A binder for this site on a nucleoside triphosphate pyrophosphatase, from an unclassified Spirochaetota bacterium, faced a mixed chemical problem. Oily leucine and valine side chains lay beside both ends of the target chain, among charged groups and exposed backbone that would need polar partners once water was displaced.

The target sequence: MNKVILASASEGRKRLFETHIKHFEISISSVDEESVGISDPHELVRKLALMKAHAVARKYPDDLTIGFDTVVICRGEIIGKPKDNMDAIRILKSIRGKRQSVLTGYAIVNKVLQLEINDEVETVLCMRDLSDEFIESYVKNHPVTKFAGGYGVQDNDQLIEILSGDFDNVIGAPMRAIINHLKDLGYIE

The starting nanobody: QVQLVETGGGLVQTGGSLRLSCKASGRTYNISIAGWFRQAPGKERDFVAKIIGKTGSTTYADSVKGRFTISRDNASNMVYLLMNNLKPEDTAVYYCAAIVLVQGAGGEPYNQLYWGQGTQVTVSS

In silico complex, binder last:
């Protein structure tokens, strides 16, 4: 029986799949992301998502493999993961009250039939104007170095306001786009 | 049990035409992605054409573009390959492969990739 393979270890993506896809497995393979050398974030997320999907699809040639890559962009620059808690405070103070784009590349691949769908989805949001006290408490009580921009929306839904696009994309997977593709393929009803 | 069965192969002279058919038999909802592949003696299996989804987007190998046409009939779960202007180098066993949305026990849908057994196409000079 063929299955959907989620090529990601992200807990947020796993949870999103659990609510939309009855049967899937998680599998990851190492991808040399540093070697890509792409500065345009739109091209970067598409390429990285595709590389992750193909790396896993080699192990599951009959299955549909879905890969993702997500970046946060503020004022034209990619906002990475903080180095430590002090860096997280600095980053959160620099982005509070400001617009951000969450850009997710995705790829849907089947090796045997040579299927390759590769695109991206953008969500525009504004971070709420968080107080210094809130930021300091948040950083103390959350694993902020695990998250681009120093924040995770699963932990506190009071951090952001969506201006355009879907909340699922902020979590890390544009599930509306994924489900629409699966329906268009005839893979689900 | 679901099977893919190819028909329409045979012997044809250079310049001739053949139409291959692939039928998904058994309890199925639909074919999602289908393709034709071919394998000449002593060679690896090569991609020929695929057709994707409900709208029928198609892709062809360069060697057959303009001569071959893949199509589908969703009502009958049939996939076709019309081969025109055949050449000796088109001689091969042609295989249908497809991801099929199957009606499982109790009507539970699941997807599975199937291969047909192949049909021989021989193009004589």
């Amino acid at each position: 029986m063929n299955k959907v393979i989620l090529a990601s270890a992200s807990e947020g993506r796993k949870r999103l799949f659990e609510t939309h896809i009855k049967h899937f497995e998680i599998s990851i393979s190492s991808v040399d992301e540093e070697s890509v050398g792409i500065s345009d974030p739109h091209e970067l997320v598409r390429k990285l998502a595709l590389m992750k999907a193909h790396a896993v699809a080699r192990k599951y040639p009959d299955d549909l493999t879905i890969g993702f890559d997500t970046v946060v962009i503020c004022r034209g620059e990619i906002i990475g993961k903080p180095k430590d808690n002090m860096d997280a405070i600095r980053i959160l103070k620099s982005i509070r009250g400001k617009r951000q784009s969450v850009l997710t590349g995705y790829a849907i691949v089947n090796k045997v039939l040579q299927l390759e769908i590769n695109d991206e989805v953008e969500t525009v949001l504004c971070m709420r104007d968080l107080s210094d006290e809130f930021i300091e408490s948040y950083v103390k009580n959350h694993p902020v170095t695990k998250f681009a921009g120093g924040y995770g929306v699963q932990d506190n839904d009071q951090l952001i306001e969506i201006l355009s696009g879907d909340f699922d994309n902020v979590i890390g997977a544009p599930m509306r786009a994924i489900i629409n593709h699966l329906k268009d393929l005839g893979y689900i009803e | 049990q679901v099977q893919l069965v190819e028909t329409g192969g045979g012997l044809v002279q250079t310049g001739g035409s053949l139409r291959l058919s692939c039928k998904a038999s058994g309890r199925t909802y639909n074919i999602s992605i289908a393709g034709w592949f071919r394998q000449a003696p002593g060679k690896e299996r090569d991609f020929v054409a695929k057709i994707i989804g409900k709208t029928g987007s198609t892709t062809y190998a360069d060697s057959v573009k303009g001569r071959f046409t893949i199509s589908r009939d969703n009502a009958s779960n049939m996939v076709y390959l019309l081969m025109n202007n055949l050449k000796p180098e088109d001689t091969a066993v042609y295989y249908c492969a497809a991801i099929v949305l199957v009606q499982g026990a109790g009507g539970e849908p699941y997807n599975q990739l199937y291969w047909g057994q192949g049909t021989q196409v021989t193009v004589s000079s």

All structures and outcomes here were computed rather than measured, so read every effect on binding as a prediction. Numbering runs sequentially along each chain, not by an antibody scheme, and both chains have a Leu113. A script chose the swaps, building each variant on the best design so far, the incumbent.

The first variant put isoleucine in place of the binder's Leu113, in the CDR3 loop. That leucine rested against target Asp62, Val112 and Leu113, while its backbone hydrogen-bonded to target Asn2. The variant ranked far lower and had no reliable bound pose. Isoleucine branches closer to the backbone, so shape probably mattered as well as oiliness.

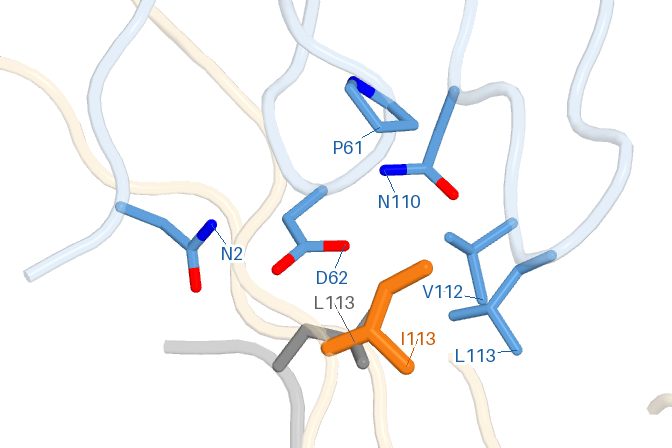
Isoleucine (orange) in place of binder Leu113 (gray), overlaid on the earlier pose, with target residues including Asn2, Asp62 and Val112 in blue. Here and below, any dashes link polar atoms that lie close in one sampled model; a bond that most other predictions lack is treated as absent in the text.

Next came isoleucine in place of CDR3's Ala97, which only grazed target Leu113. This was expected to be a much weaker binder, and its placement was uncertain. There may have been little room beyond alanine's methyl group.

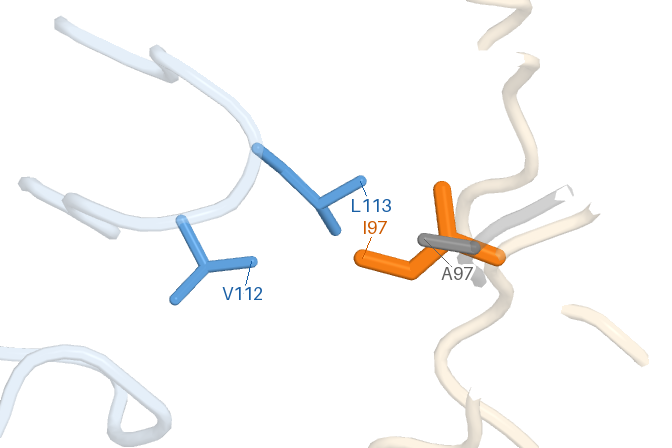
Isoleucine in place of Ala97, near target Val112 and Leu113.

One variant paired tryptophan in place of CDR1's Tyr29 with tyrosine in place of CDR3's Glu108. The old residues brushed target Glu189 and Lys22, respectively. The pair was far inferior by the score and gave no convincing complex. Losing a negative charge near lysine could have hurt, but so could the larger ring.

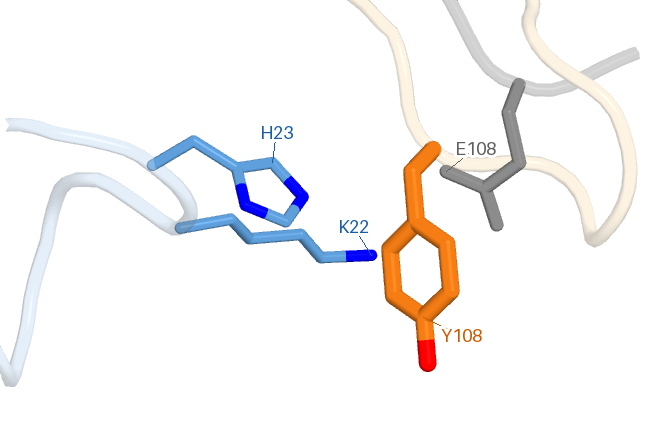
Tyrosine in place of Glu108, near target Lys22 and His23.

Glycine went in place of CDR3's Asn111, which lay against target Tyr187 and hydrogen-bonded to the target backbone there and at Asn2. The design ranked much lower, with no settled pose. Removing the side chain plausibly cost contact and loosened a loop bridging the target's two ends.

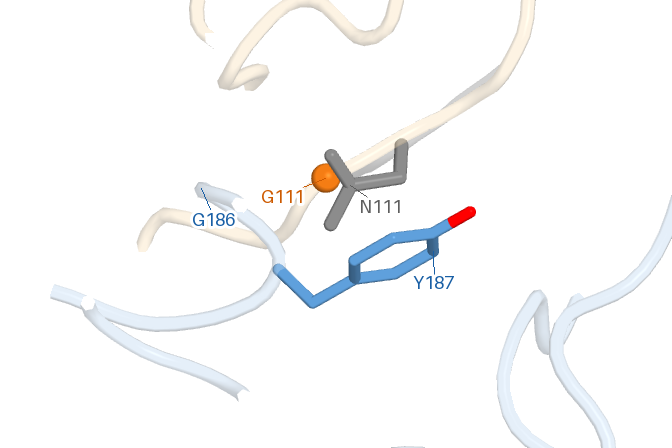
Glycine in place of Asn111, beside target Gly186 and Tyr187.

Serine in place of CDR2's Lys50 came with asparagine in place of CDR3's Gln112. The lysine hydrogen-bonded to the backbone of target Gln114, and the glutamine touched target Asn2. Much weaker binding was expected, and no clear interface emerged. Either shorter side chain might have fallen short of its partner.

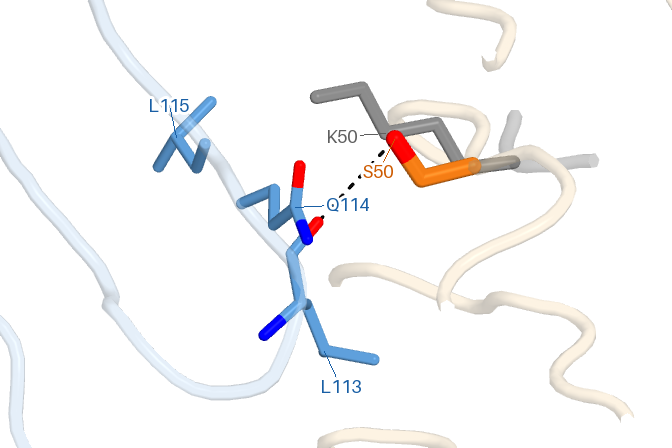
Serine in place of Lys50, near target Leu113, Gln114 and Leu115.

Leucine was then tried in place of the binder's Ala97, at the fringe of target Leu113. It ranked far lower and could not be placed with confidence. Two differently branched replacements had now fared alike, suggesting that bulk was the trouble.

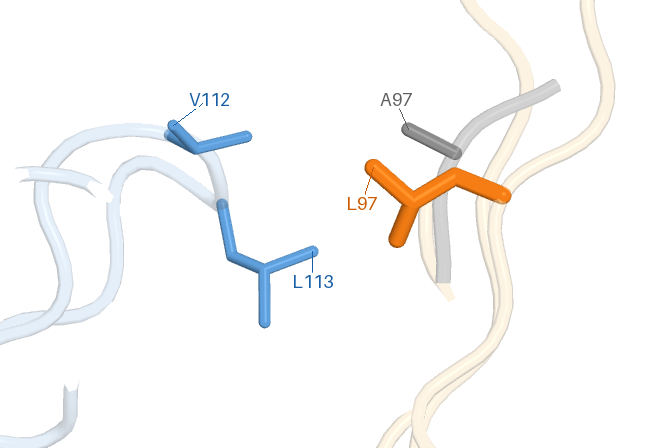
Leucine in place of Ala97, near target Val112 and Leu113.

Another variant put arginine in place of CDR1's Asn30, which hydrogen-bonded to the backbone of target Gly186, and glutamate in place of binder Gln112, which leaned on target Asn2. It ranked about level, so the incumbent stayed. Arginine kept the hydrogen bond and added a salt bridge to target Glu189, while glutamate found no steady partner. Hydrogen bonds from the binder's Ser32 and Asn111 shifted too, and gains and losses may have cancelled.

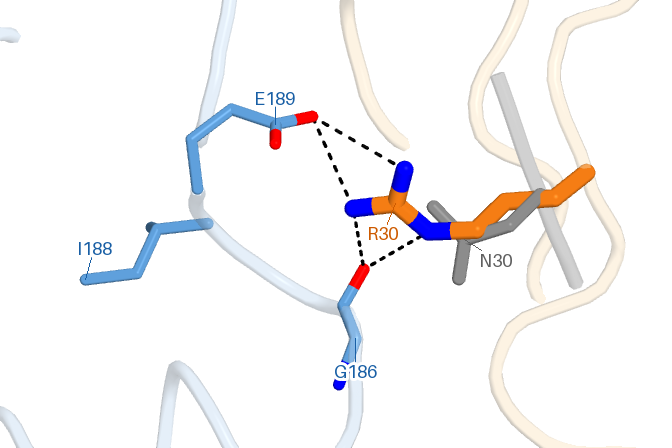
Arginine in place of Asn30, with target Gly186, Ile188 and Glu189.

Threonine in place of CDR1's Ser32, which sat against target Gly186, was combined with isoleucine in place of binder Leu113, the neighbor of target Asp62 and Val112. By the score this was far inferior, and its pose was unreliable. Isoleucine had done as much alone, leaving threonine's effect unknown.

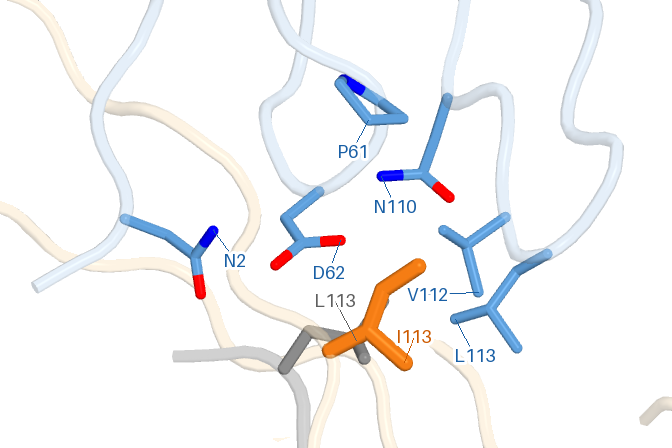
Isoleucine in place of binder Leu113, overlaid on the earlier pose near target Asn2, Asp62 and Val112.

Tyrosine in place of binder Leu113 offered a ring to target Asp62, Val112 and Leu113. A much weaker binder was predicted, with no dependable pose. Together with the isoleucine result, this suggested a space fitted closely to leucine.

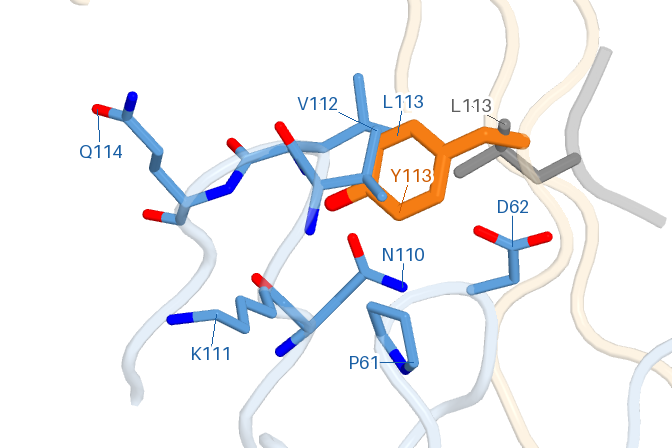
Tyrosine in place of binder Leu113, overlaid on the earlier pose near target Asp62, Val112 and Leu113.

The next variant carried isoleucine in place of CDR2's Ser57, which had no lasting target contact, and arginine in place of CDR3's Leu101, which skimmed target Gly186, Tyr187 and Glu189. It ranked higher, and both swaps passed into the new incumbent.

Arg101 formed a salt bridge with target Glu189 and a hydrogen bond to the backbone of target Gly186, while Ile57 still had no steady partner. The binder's Ser32 and Gln112 gained hydrogen bonds to the target backbone at Leu185 and Met1, respectively. A long, positive side chain plausibly suited the target's acidic end better than leucine, though neither swap was tested alone.

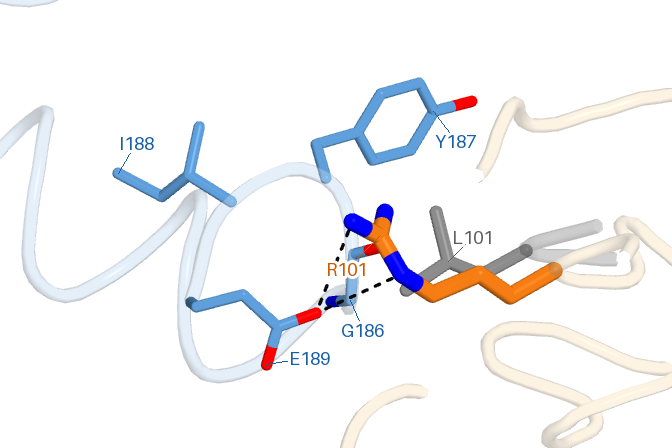
Arginine in place of Leu101, with target Gly186, Tyr187 and Glu189.

Valine then went in place of CDR2's Ile52, which in this incumbent touched target Leu115. The variant was superior by the score and became the incumbent. Valine kept that contact, and binder Ile33 now reached target Leu115 too, while binder Lys54 and Thr55 stopped pressing on target Asp184. Trimming one carbon may have let the oily surfaces settle together.

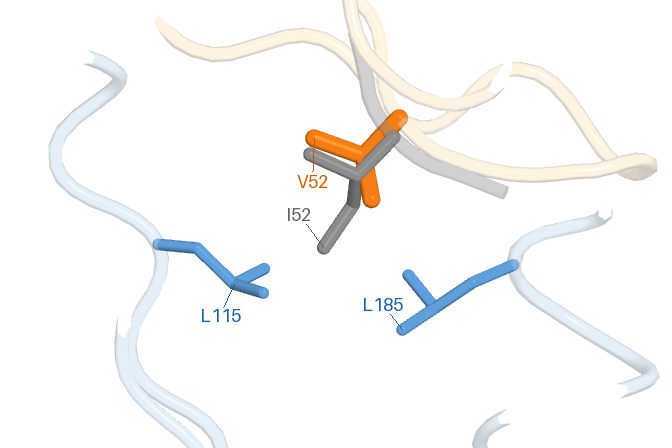
Valine in place of Ile52, beside target Leu115 and Leu185.

Methionine in place of the binder's new Val52 and tryptophan in place of CDR3's Tyr110 changed the residues touching target Leu115 and Met1, respectively. The result ranked far lower and lacked a trustworthy pose. Both side chains grew, and either could have crowded the interface.

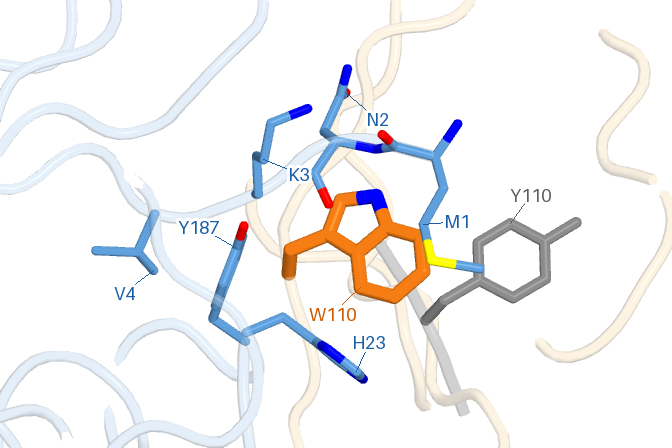
Tryptophan in place of Tyr110, overlaid on the earlier pose near target Met1, Asn2 and Tyr187.

Serine in place of CDR2's Lys54 accompanied asparagine in place of binder Arg101. The lysine hydrogen-bonded to the target backbone at Lys183 and Asp184 and touched target Gly186, and the arginine paired with target Glu189. This was expected to be a far weaker binder, and its docking was uncertain. Removing two long, positive side chains near an acidic stretch was a likely cause.

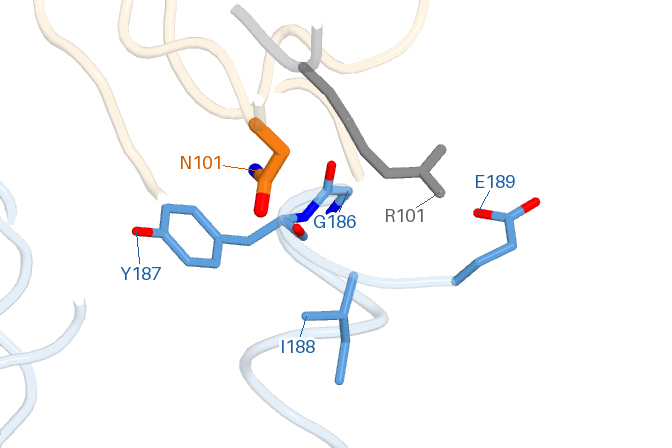
Asparagine in place of Arg101, overlaid on the earlier pose near target Gly186 and Glu189.

Phenylalanine in place of binder Tyr110 took the hydroxyl off the ring resting on target Met1. The ranking hardly moved, and the incumbent kept its tyrosine. Phenylalanine made the same contact, so the hydroxyl apparently added little.

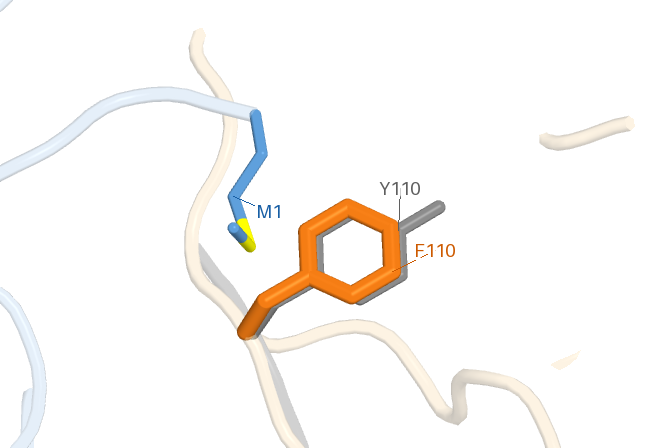
Phenylalanine in place of Tyr110, beside target Met1.

Glutamine went in place of binder Ser32 and tryptophan in place of binder Lys50, which hydrogen-bonded to the target backbone at Leu185 and Gln114, respectively. The variant was much inferior by the score, with no well-defined complex. Hydrogen bonds depend on distance and angle, and either bulkier residue might have spoiled the geometry.

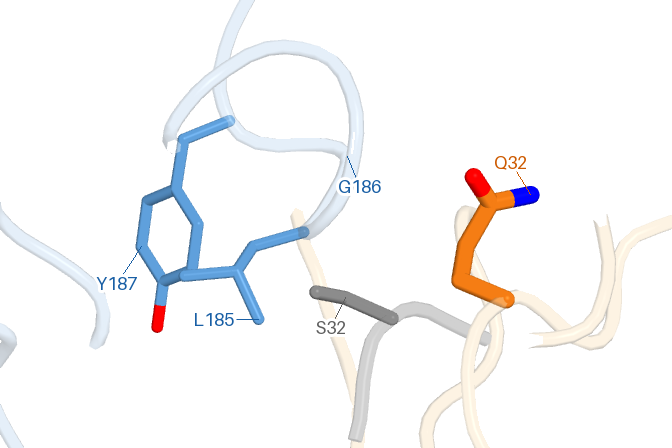
Glutamine in place of Ser32, near target Leu185, Gly186 and Tyr187.

Methionine in place of CDR1's Ala34 lengthened a residue that scarcely reached target Leu113. It ranked far lower and yielded no credible pose. As with binder Ala97, light contact with the target probably did not mean spare room.

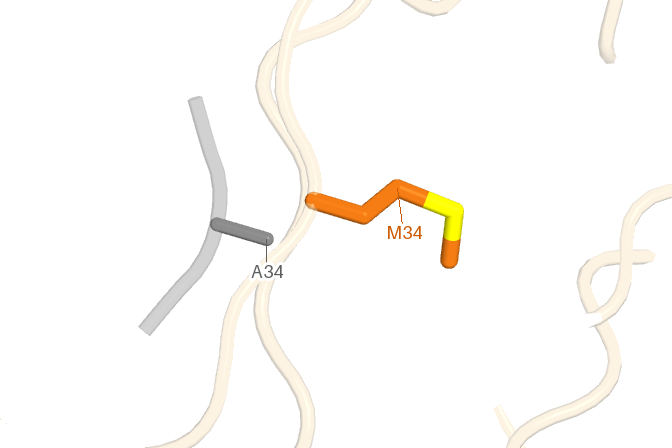
Methionine in place of Ala34, with no target residue close enough to draw.

Aspartate in place of CDR1's Ile33 was paired with proline in place of CDR2's Gly53. The isoleucine nestled among target Leu113, Leu115 and Leu185, and the glycine grazed target Asp184 and Leu185. Binding was expected to be much weaker, and the pose was unresolved. Burying a charge among leucines is costly, although proline could also have distorted its loop.

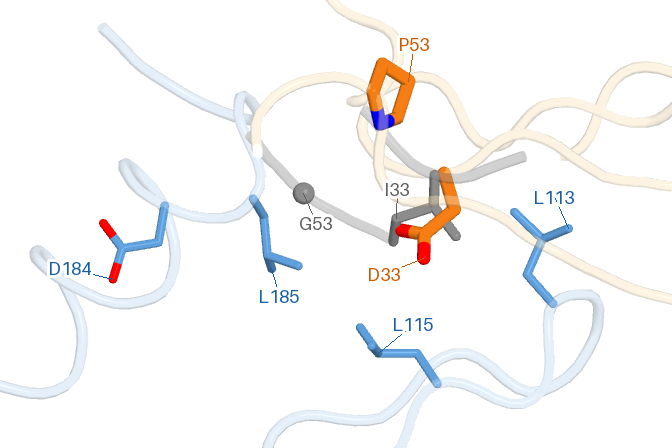
Aspartate and proline in place of Ile33 and Gly53, overlaid on the earlier pose near target Leu113, Leu115, Asp184 and Leu185.

Asparagine in place of binder Ser32 came with glutamate in place of binder Gln112. The originals hydrogen-bonded to the target backbone at Leu185 and Met1, respectively. This variant ranked far lower. Asparagine lay against target Leu185 and Gly186 and glutamate brushed target Met1 and Asn2, but both hydrogen bonds were gone. The binder's Asn30 and Asn111 also lost bonds to the target backbone, and its Ile33 left target Leu115. The glutamate had earlier appeared in a level variant, which cast some suspicion on asparagine, though the background differed.

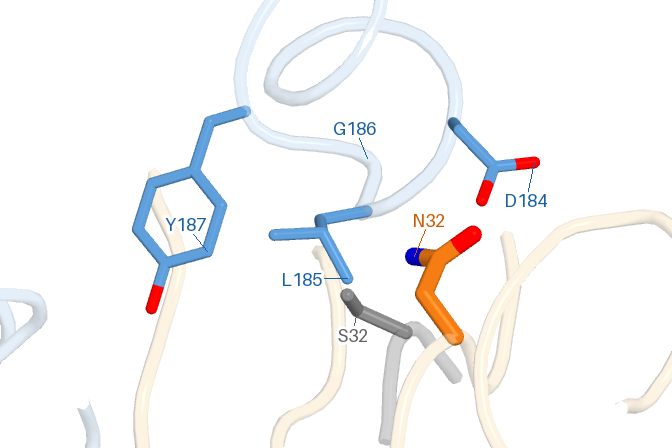
Asparagine in place of Ser32, with target Asp184, Leu185, Gly186 and Tyr187.

The best design overall therefore carried valine in place of Ile52, isoleucine in place of Ser57 and arginine in place of Leu101. It ranked far higher than the start, with a confidently modeled interface.

Its sequence: QVQLVETGGGLVQTGGSLRLSCKASGRTYNISIAGWFRQAPGKERDFVAKIVGKTGITTYADSVKGRFTISRDNASNMVYLLMNNLKPEDTAVYYCAAIVRVQGAGGEPYNQLYWGQGTQVTVSS

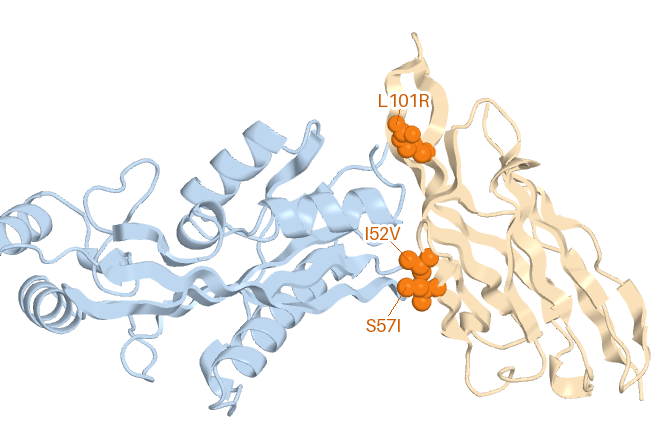
The whole final complex, with the target pale blue, the binder pale orange and the changed side chains as orange spheres.

The predictions favored a closely fitted oily center. That meant leucine at binder position 113 against target Val112 and Leu113, isoleucine at 33 among the target's leucines, and compact valine at 52. The binder's Phe37, Phe47, Ile99 and Trp115 also lined the interface but were never varied. Against target Met1, tyrosine or phenylalanine served equally at 110.

Around that center, the favored design met the target backbone with hydrogen bonds from Asn30, Ser32, Lys50, Lys54, Asn111 and Gln112. It also matched charges, with Arg101 facing target Glu189 and Glu108 facing target Lys22.

Single swaps argued against enlarging the binder's Ala34 or Ala97, reshaping its Leu113, or cutting its Asn111 to glycine. Paired swaps warned, less firmly, against a charge at binder position 33, extra bulk at 32, 52 or 110, and shortening the positive side chains at 50, 54 and 101.